# Substitutions in a nanobody against a Colossusvirus EFTs/EF1B domain protein

The target is the translation elongation factor EFTs/EF1B dimerisation domain-containing protein from Colossusvirus.

Target sequence, possibly a single domain: MSVGRISTYTHSDKITPNKGAAVVKVTCQTDFAAKTDEFIAFADKVAKFSFASLVVAGDISGWKQVIESFPDLEEERQALSKTLKETVTVEDIVILTL

Starting nanobody, numbered sequentially rather than by an antibody scheme: QVQLQESGGGLVQAGGSLRLSCAASGNISRIINEGWYRQAPGKERELVASITSRGYTYYADSVKGRFTISRDNAKNTVYLQMNSLKPEDTAVYYCAAIVFSGDDLDSVDGEIYLYWGQGTQVTVSS

In silico complex, binder last:
């Protein structure tokens, strides 16, 4: 039913090695769009910056919280939707931390 | 490098109030998100409340209406006002901060760093 990508980001830095992760669901309408480099790169960026918004993780309400920290990311979603001529949607965000 | 120092914990009777403080120092200009987590004995650490650099706040359902997070930018300090405290709120409370080293989303070298304070004990007696 859903077409798109599940992207993940596993957080590791010198201070916090392997102590967190984000999993995100980004959807569109066609497998062709979902396999483009542009869609894949956007979905992977969503995972990274959803983790950076860490303390406000969640479902669709999580996306609203992410774009409060990173409003340019919503502009990128809209631009990608126009380029692909499809509706690109961030559906779910799950954040885990130790 | 960011250092976080919590204060304001202690012992309080149920129904009482405490105000936690988290003072940030070091390279604080790139903090994008700050929050309070808590961990009770034998339990997983859980998010309590957070605030973004733009001022958006989040609260766990268990504390909504009782706890308030706020920031004083002049002091680089985040506060957690805890009212109507319950024994279930007993835990070590940790301040956390997220730093992004890039200037914007297009910064390919930008990294995310997660910093934790040492924790402050809150004990709510019945």
């Amino acid at each position: 039913m859903s077409v798109g990508r599940i992207s993940t980001y596993t957080h590791s830095d010198k201070i916090t090695p392997n102590k967190g992760a984000a999993v995100v669901k980004v959807t569109c309408q066609t497998d062709f769009a979902a396999k483009t480099d542009e869609f894949i790169a956007f979905a992977d960026k969503v995972a990274k910056f959803s983790f950076a918004s860490l303390v406000v993780a969640g479902d669709i309400s999580g996306w609203k919280q992410v774009i409060e920290s990173f409003p340019d990311l919503e502009e990128e979603r809209q631009a990608l939707s126009k380029t692909l001529k499809e509706t690109v949607t961030v559906e779910d965000i799950v954040i885990l931390t130790l | 490098q960011v250092q976080l120092q919590e204060s304001g914990g202690g012992l309080v009777q149920a129904g009482g109030s405490l105000r936690l403080s988290c003072a940030a120092s070091g390279n604080i200009s790139r903090i994008i998100n700050e929050g309070w987590y808590r961990q009770a004995p034998g339990k997983e650490r859980e998010l309590v409340a957070s605030i973004t650099s733009r001022g958006y706040t989040y609260y766990a359902d268990s504390v909504k209406g009782r706890f308030t997070i706020s920031r004083d930018n002049a002091k680089n300090t985040v506060y957690l006002q805890m009212n109507s405290l319950k024994p279930e709120d007993t835990a070590v409370y940790y301040c956390a901060a997220i730093v992004f080293s890039g200037d914007d989303l297009d910064s390919v070298d930008g990294e995310i760093y997660l910093y934790w304070g040492q924790g402050t004990q809150v004990t709510v007696s019945s």

All structures here were predicted, and every verdict on binding was computed from them rather than measured.

## 1. I32L and G110W

The variant carrying I32L in CDR1 and G110W in CDR3 was predicted to bind worse than its parent, the starting nanobody. I32 had rested against target F70, and the backbone of G110 had hydrogen-bonded to target K48. Tryptophan may have crowded that close approach, but the variant could not be placed reliably, so the cause stayed uncertain. The parent was kept.

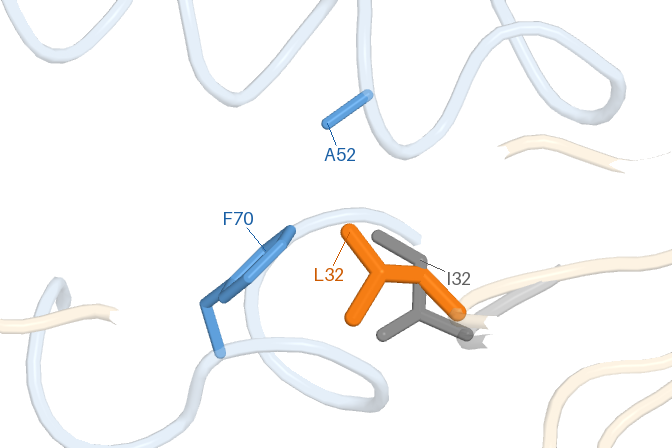
I32L near target A52 and F70, with the variant laid onto the parent's pose, the old side chain gray, the new one orange and target residues blue. These views use one predicted model apiece and draw its polar contacts as dashes; the text goes by what most predictions agree on, which may be fewer bonds.

## 2. R54K and I112Y

The calculation disfavored R54K in CDR2 combined with I112Y in CDR3. R54 had lain against target E68 and P71, hydrogen-bonding to the E68 backbone. I112 had nestled among target H11, K48 and A52, with a backbone hydrogen bond to H11. Lysine has less reach than arginine and tyrosine needs more room than isoleucine, so either could have hurt. No dependable pose emerged, and neither substitution was retained.

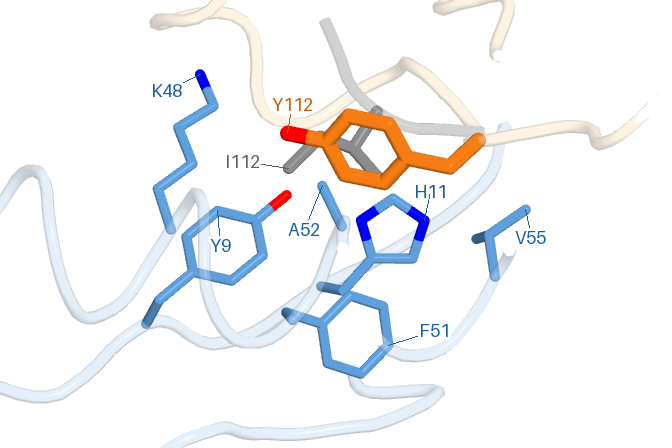
I112Y among target Y9, H11, K48, F51, A52 and V55.

## 3. N33M and L105N

With N33M in CDR1 and L105N in CDR3, the nanobody was predicted to bind more weakly. N33 had touched target V55 and hydrogen-bonded to the backbone of target S53, a bond methionine's side chain cannot replace. L105 had sat against target F49, F70, D72 and L73, a largely oily patch likely to suit asparagine poorly. The variant's placement was uncertain, and it was dropped.

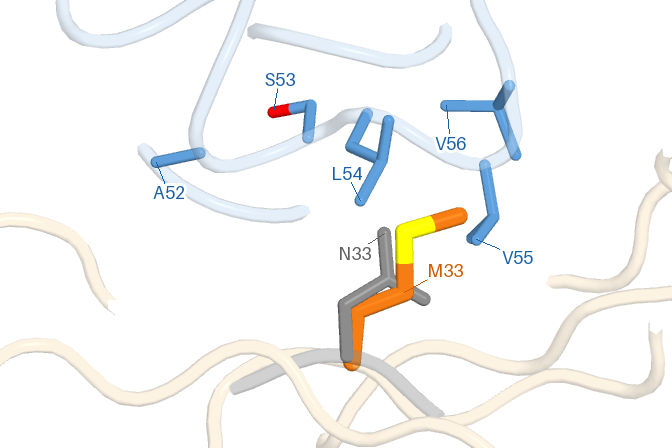
N33M near target S53, V55 and V56, with the variant laid onto the parent's pose.

## 4. R54E and L105I

Pairing R54E with L105I was disfavored by the calculation. Glutamate put a negative charge where arginine had met the acidic target E68, which suggests repulsion. Isoleucine stayed hydrophobic but branches nearer the backbone than leucine, and may have fitted target F49 and F70 less well. Without a trustworthy pose neither idea could be checked, and the parent stood.

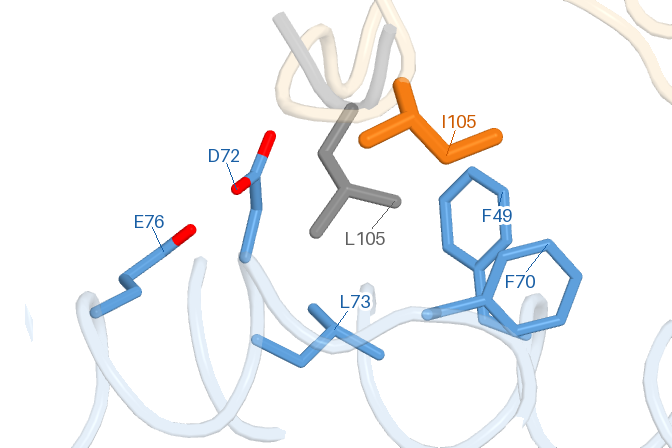
L105I beside target F49, F70, D72 and L73.

## 5. I32F and Y115W

I32F, together with Y115W in CDR3, gave a variant predicted to bind worse. Both enlarged a side chain already in contact, I32 with target F70 and Y115 with target I15. Larger rings can bury more surface, but only where there is room. The modelling settled on no clear arrangement, and both substitutions were discarded.

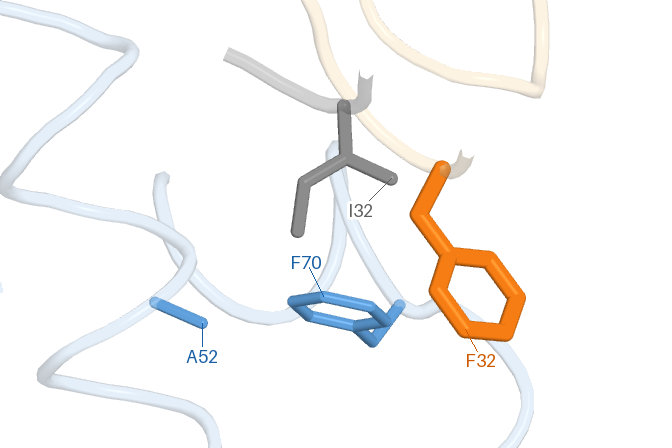
I32F next to target A52 and F70.

## 6. S50R and L105A

Binding was predicted to be weaker with S50R in CDR2 and L105A. The small S50 had only grazed target V55 and V56, which offer no charged partner for a long arginine. Alanine removed most of the side chain that had covered target F49 and F70. Either change could explain the result, though no reliable pose supported one over the other. The parent remained.

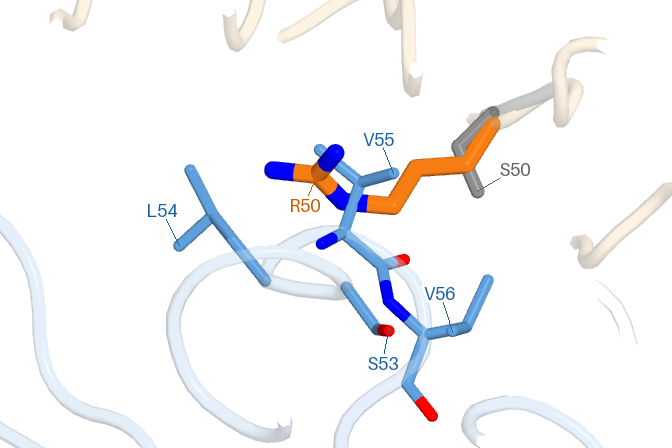
S50R near target V55 and V56, with the variant laid onto the parent's pose.

## 7. I98V and L114I

The CDR3 substitutions I98V and L114I were predicted to bind more tightly. I98 had contacted target A52, while the smaller V98 also met V55 and V56. L114 had made a backbone hydrogen bond to target D13, whereas I114 lay against target F51 and V55. The binder's framework Y37 gained contact with target V56 as well. Closer packing along this hydrophobic helical surface plausibly explained the gain, and the variant became the parent.

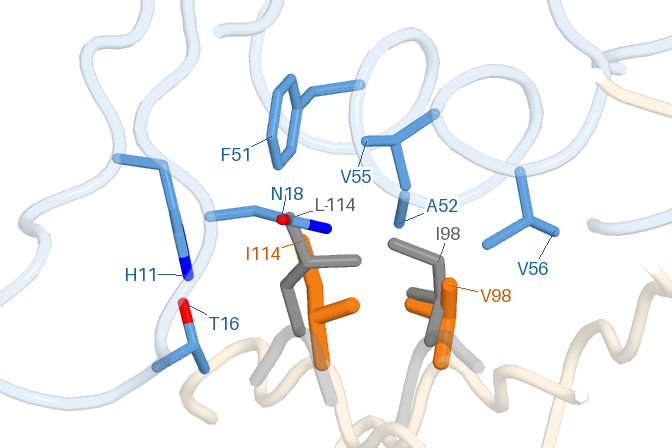
L114I and I98V near target F51, A52, V55 and V56.

## 8. G110P and I114L

Introducing G110P and the reversion I114L was disfavored by the calculation. P110 kept the backbone hydrogen bond to target K48 and added contact with F49, while binder D109 formed a salt bridge with target K48. However, L114 left target F51 and V55 for a backbone hydrogen bond to T16. Binder V98 also lost target V55, and I32 lost target A52. The lost hydrophobic packing may have outweighed the additions, though proline's rigidity could also have mattered. The parent was kept.

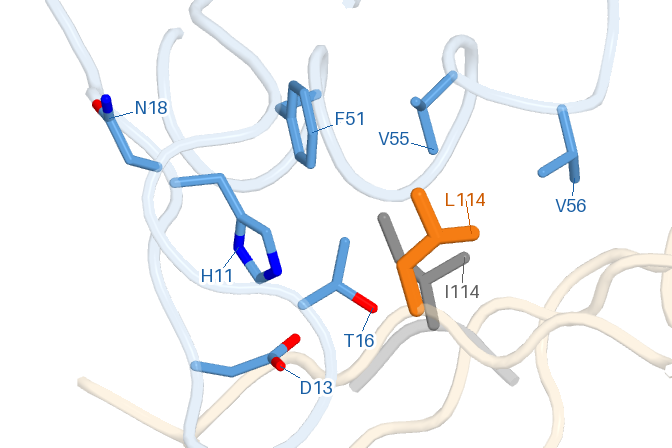
I114L near target T16, F51 and V55.

## 9. A96P and I114V

A variant with A96P and I114V, both in CDR3, was predicted to bind worse. It adopted a different pose, in which P96 only brushed target V56, as alanine had. The shorter V114 touched target V55 and V56 but no longer F51. Reduced reach or proline's constraint on the backbone might have moved the binder, and neither substitution was carried forward.

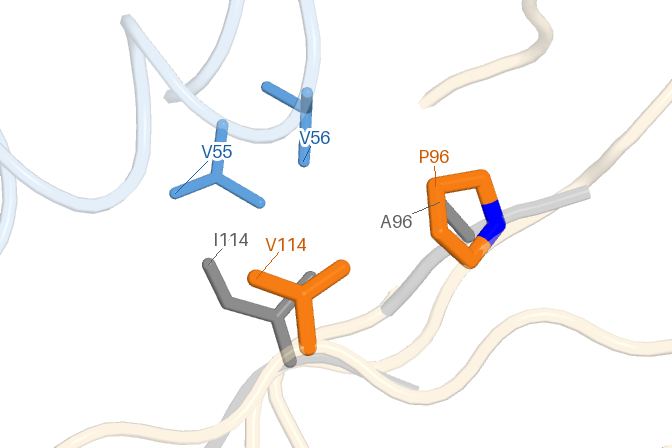
I114V and A96P near target V55 and V56, with the parent laid onto the new pose.

## 10. Y56F and I112R

The calculation strongly disfavored Y56F in CDR2 together with I112R. Y56 had leaned on target Q65 and E68, and phenylalanine removed its hydroxyl. I112 had filled a niche between strand and helix, lined by target Y9, H11, K48, F51 and A52. Arginine there would put a positive charge among hydrophobic groups and beside a lysine, a plausible but unisolated cause. The variant had no credible pose and was set aside.

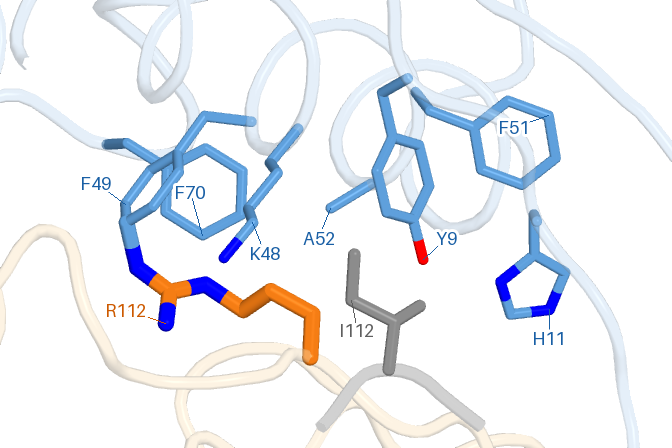
I112R among target Y9, H11, K48, F51 and A52.

## 11. Y58F and F100Y

Y58F in CDR2 and F100Y in CDR3 were favored by the calculation. Y58 had contacted target I60, whereas F58 only skimmed target A57. Y100 lay against target F49, just as phenylalanine had. Binder D106 traded its salt bridge with target K45 for a backbone hydrogen bond and came near the like-charged target D72. These contacts did not explain the improvement. The variant became the new parent.

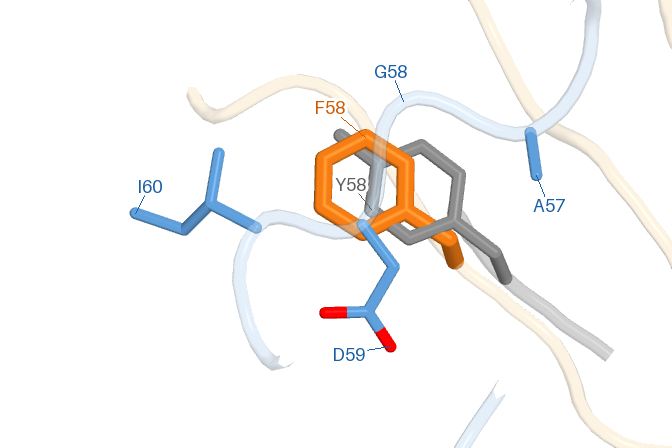
Y58F beside target A57, G58, D59 and I60.

## 12. I32A and L105E

With I32A and L105E, binding was predicted to be much weaker. I32 had bridged target A52 and F70, and L105 had also rested on F70. In the variant's different pose, A32 scarcely reached target F49 and E105 had no stable partner. Shrinking one hydrophobic side chain and charging the other probably stripped the packing around target F70. The parent stayed.

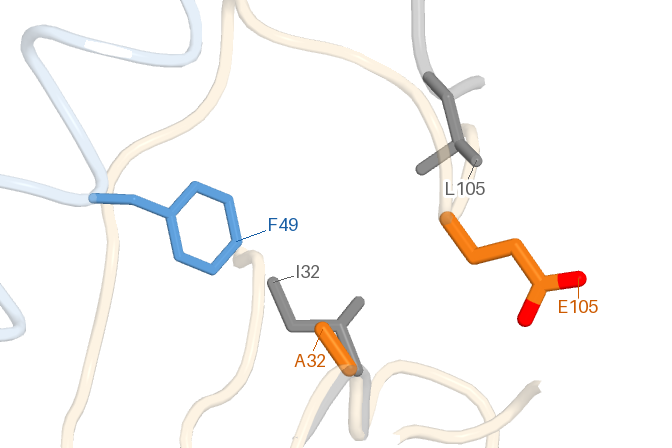
I32A and L105E with target F49, showing the parent laid onto the new pose.

## 13. V98F and S107M

The CDR3 pair V98F and S107M was predicted to bind far worse. V98 had touched target A52 and V56, but F98 kept only A52. Position 107 merely exchanged a glancing contact with target F49 for one with K48. The pose shifted, and although binder R54 gained a salt bridge with target D72, I32 lost target A52 and N33 lost its bond to target S53. The bulky ring may have pushed the binder off the helix. Both substitutions were dropped.

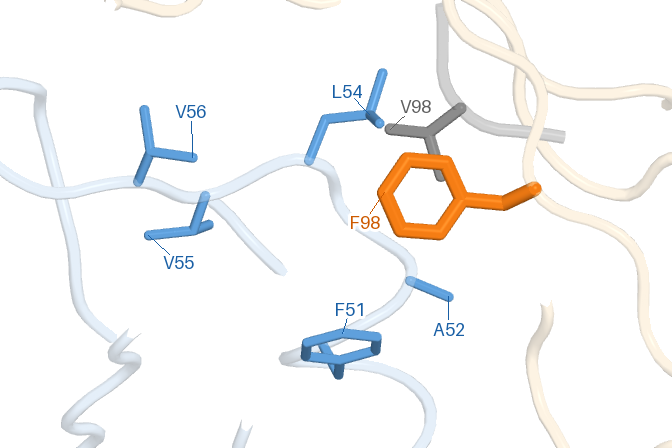
V98F near target A52, V55 and V56.

## 14. N33A and Y56K

Combining N33A with Y56K gave a variant predicted to bind better. A33 gave up the hydrogen bond to target S53 and settled against target V56. Y56 had touched target K64 and E68 and hydrogen-bonded to K64, while K56 lay along E68 and formed a salt bridge with it.

The pose shifted, bringing binder S50 against target V56 with a hydrogen bond to its backbone, and moving I32 from target A52 to F49. Charge pairing and a closer fit around target V56 may both have helped. This variant became the parent.

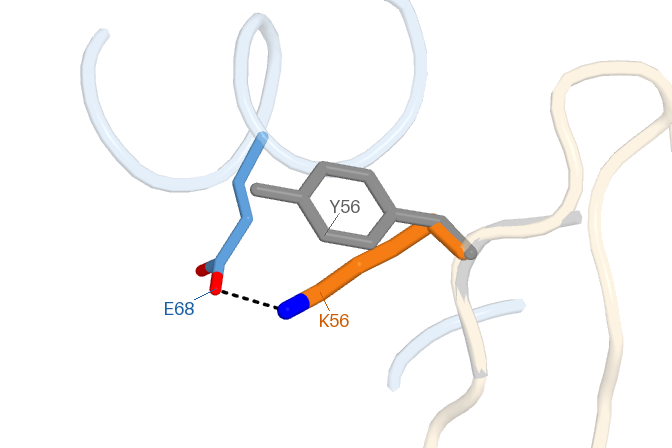
Y56K beside target E68, with the parent laid onto the new pose.

## 15. I28T and D103P

I28T in CDR1 and D103P in CDR3 left predicted binding about the same. Neither position held a lasting contact with the target before or after, which probably explained their tolerance of quite different chemistry. The parent was retained.

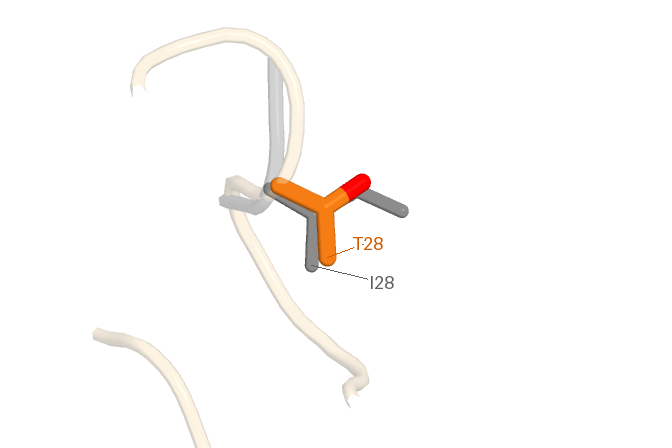
I28T, with no target residue close enough to be drawn.

## 16. Y100F and I114R

The variant bearing Y100F and I114R was strongly disfavored by the calculation. Y100 had lain against target K45 and F49, and I114 against target H11 and V55. Phenylalanine had contacted F49 in earlier parents, so arginine on a largely hydrophobic surface seemed the likelier problem. No reliable pose was available to confirm this, and the variant was rejected.

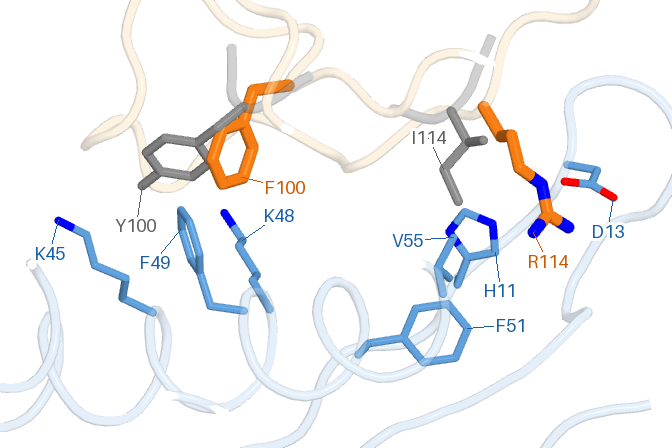
I114R and Y100F near target H11, K45, F49 and V55.

## 17. D103P and S107D

Predicted binding was essentially unchanged by D103P with S107D. Neither CDR3 position engaged the target steadily in parent or variant, so moving a negative charge along this stretch apparently mattered little. The parent was kept.

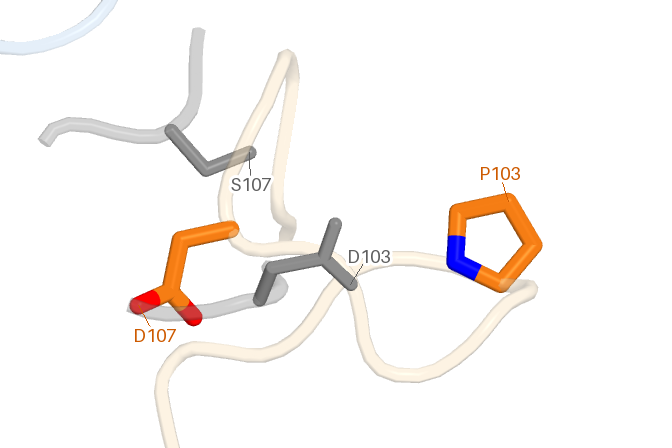
S107D and D103P, with no target residue close enough to be drawn.

## What the predictions favor against this target

The best design was variant 14, carrying N33A, Y56K, Y58F, I98V, F100Y and L114I. It was predicted to bind far better than the starting nanobody, with a confidently modelled interface.

Final sequence: QVQLQESGGGLVQAGGSLRLSCAASGNISRIIAEGWYRQAPGKERELVASITSRGKTFYADSVKGRFTISRDNAKNTVYLQMNSLKPEDTAVYYCAAVVYSGDDLDSVDGEIYIYWGQGTQVTVSS

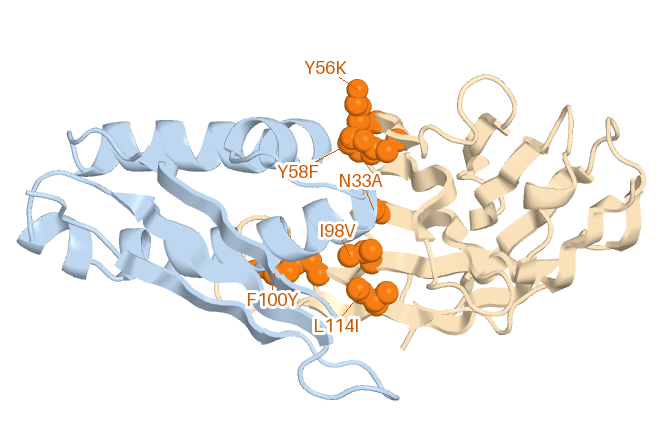
The whole final complex, with the target pale blue, the binder pale orange and side chains that differ from the start as orange spheres.

Because substitutions came in pairs, the preferences at single positions are inferences. The predictions favor compact side chains facing the target's helical A52, V55 and V56: alanine at binder position 33, serine at 50 and valine at 98, though V98 had no clear contact in the final pose. Binder S50 and Y37 hydrogen-bonded to the target backbone there, and F58 spanned target V56, A57, E68 and S69.

Isoleucine is favored at binder position 32 against target F49 and F70, at 112 against Y9 and K48, and at 114 against H11 and V55. An aromatic ring at 100 covered target K45 and F49, and G110 made a backbone hydrogen bond to target K48. Positive charge suits the target's acidic patch, where binder K56 paired with E68 and R54 with D72.

The predictions argue against extra bulk at binder positions 32, 33, 50, 98, 110 and 112, arginine at 112 or 114, and glutamate at 54. Every variant replacing L105 was also disfavored, although that residue had left the final interface. The substitutions tried at 28, 103 and 107 on the final design made little predicted difference.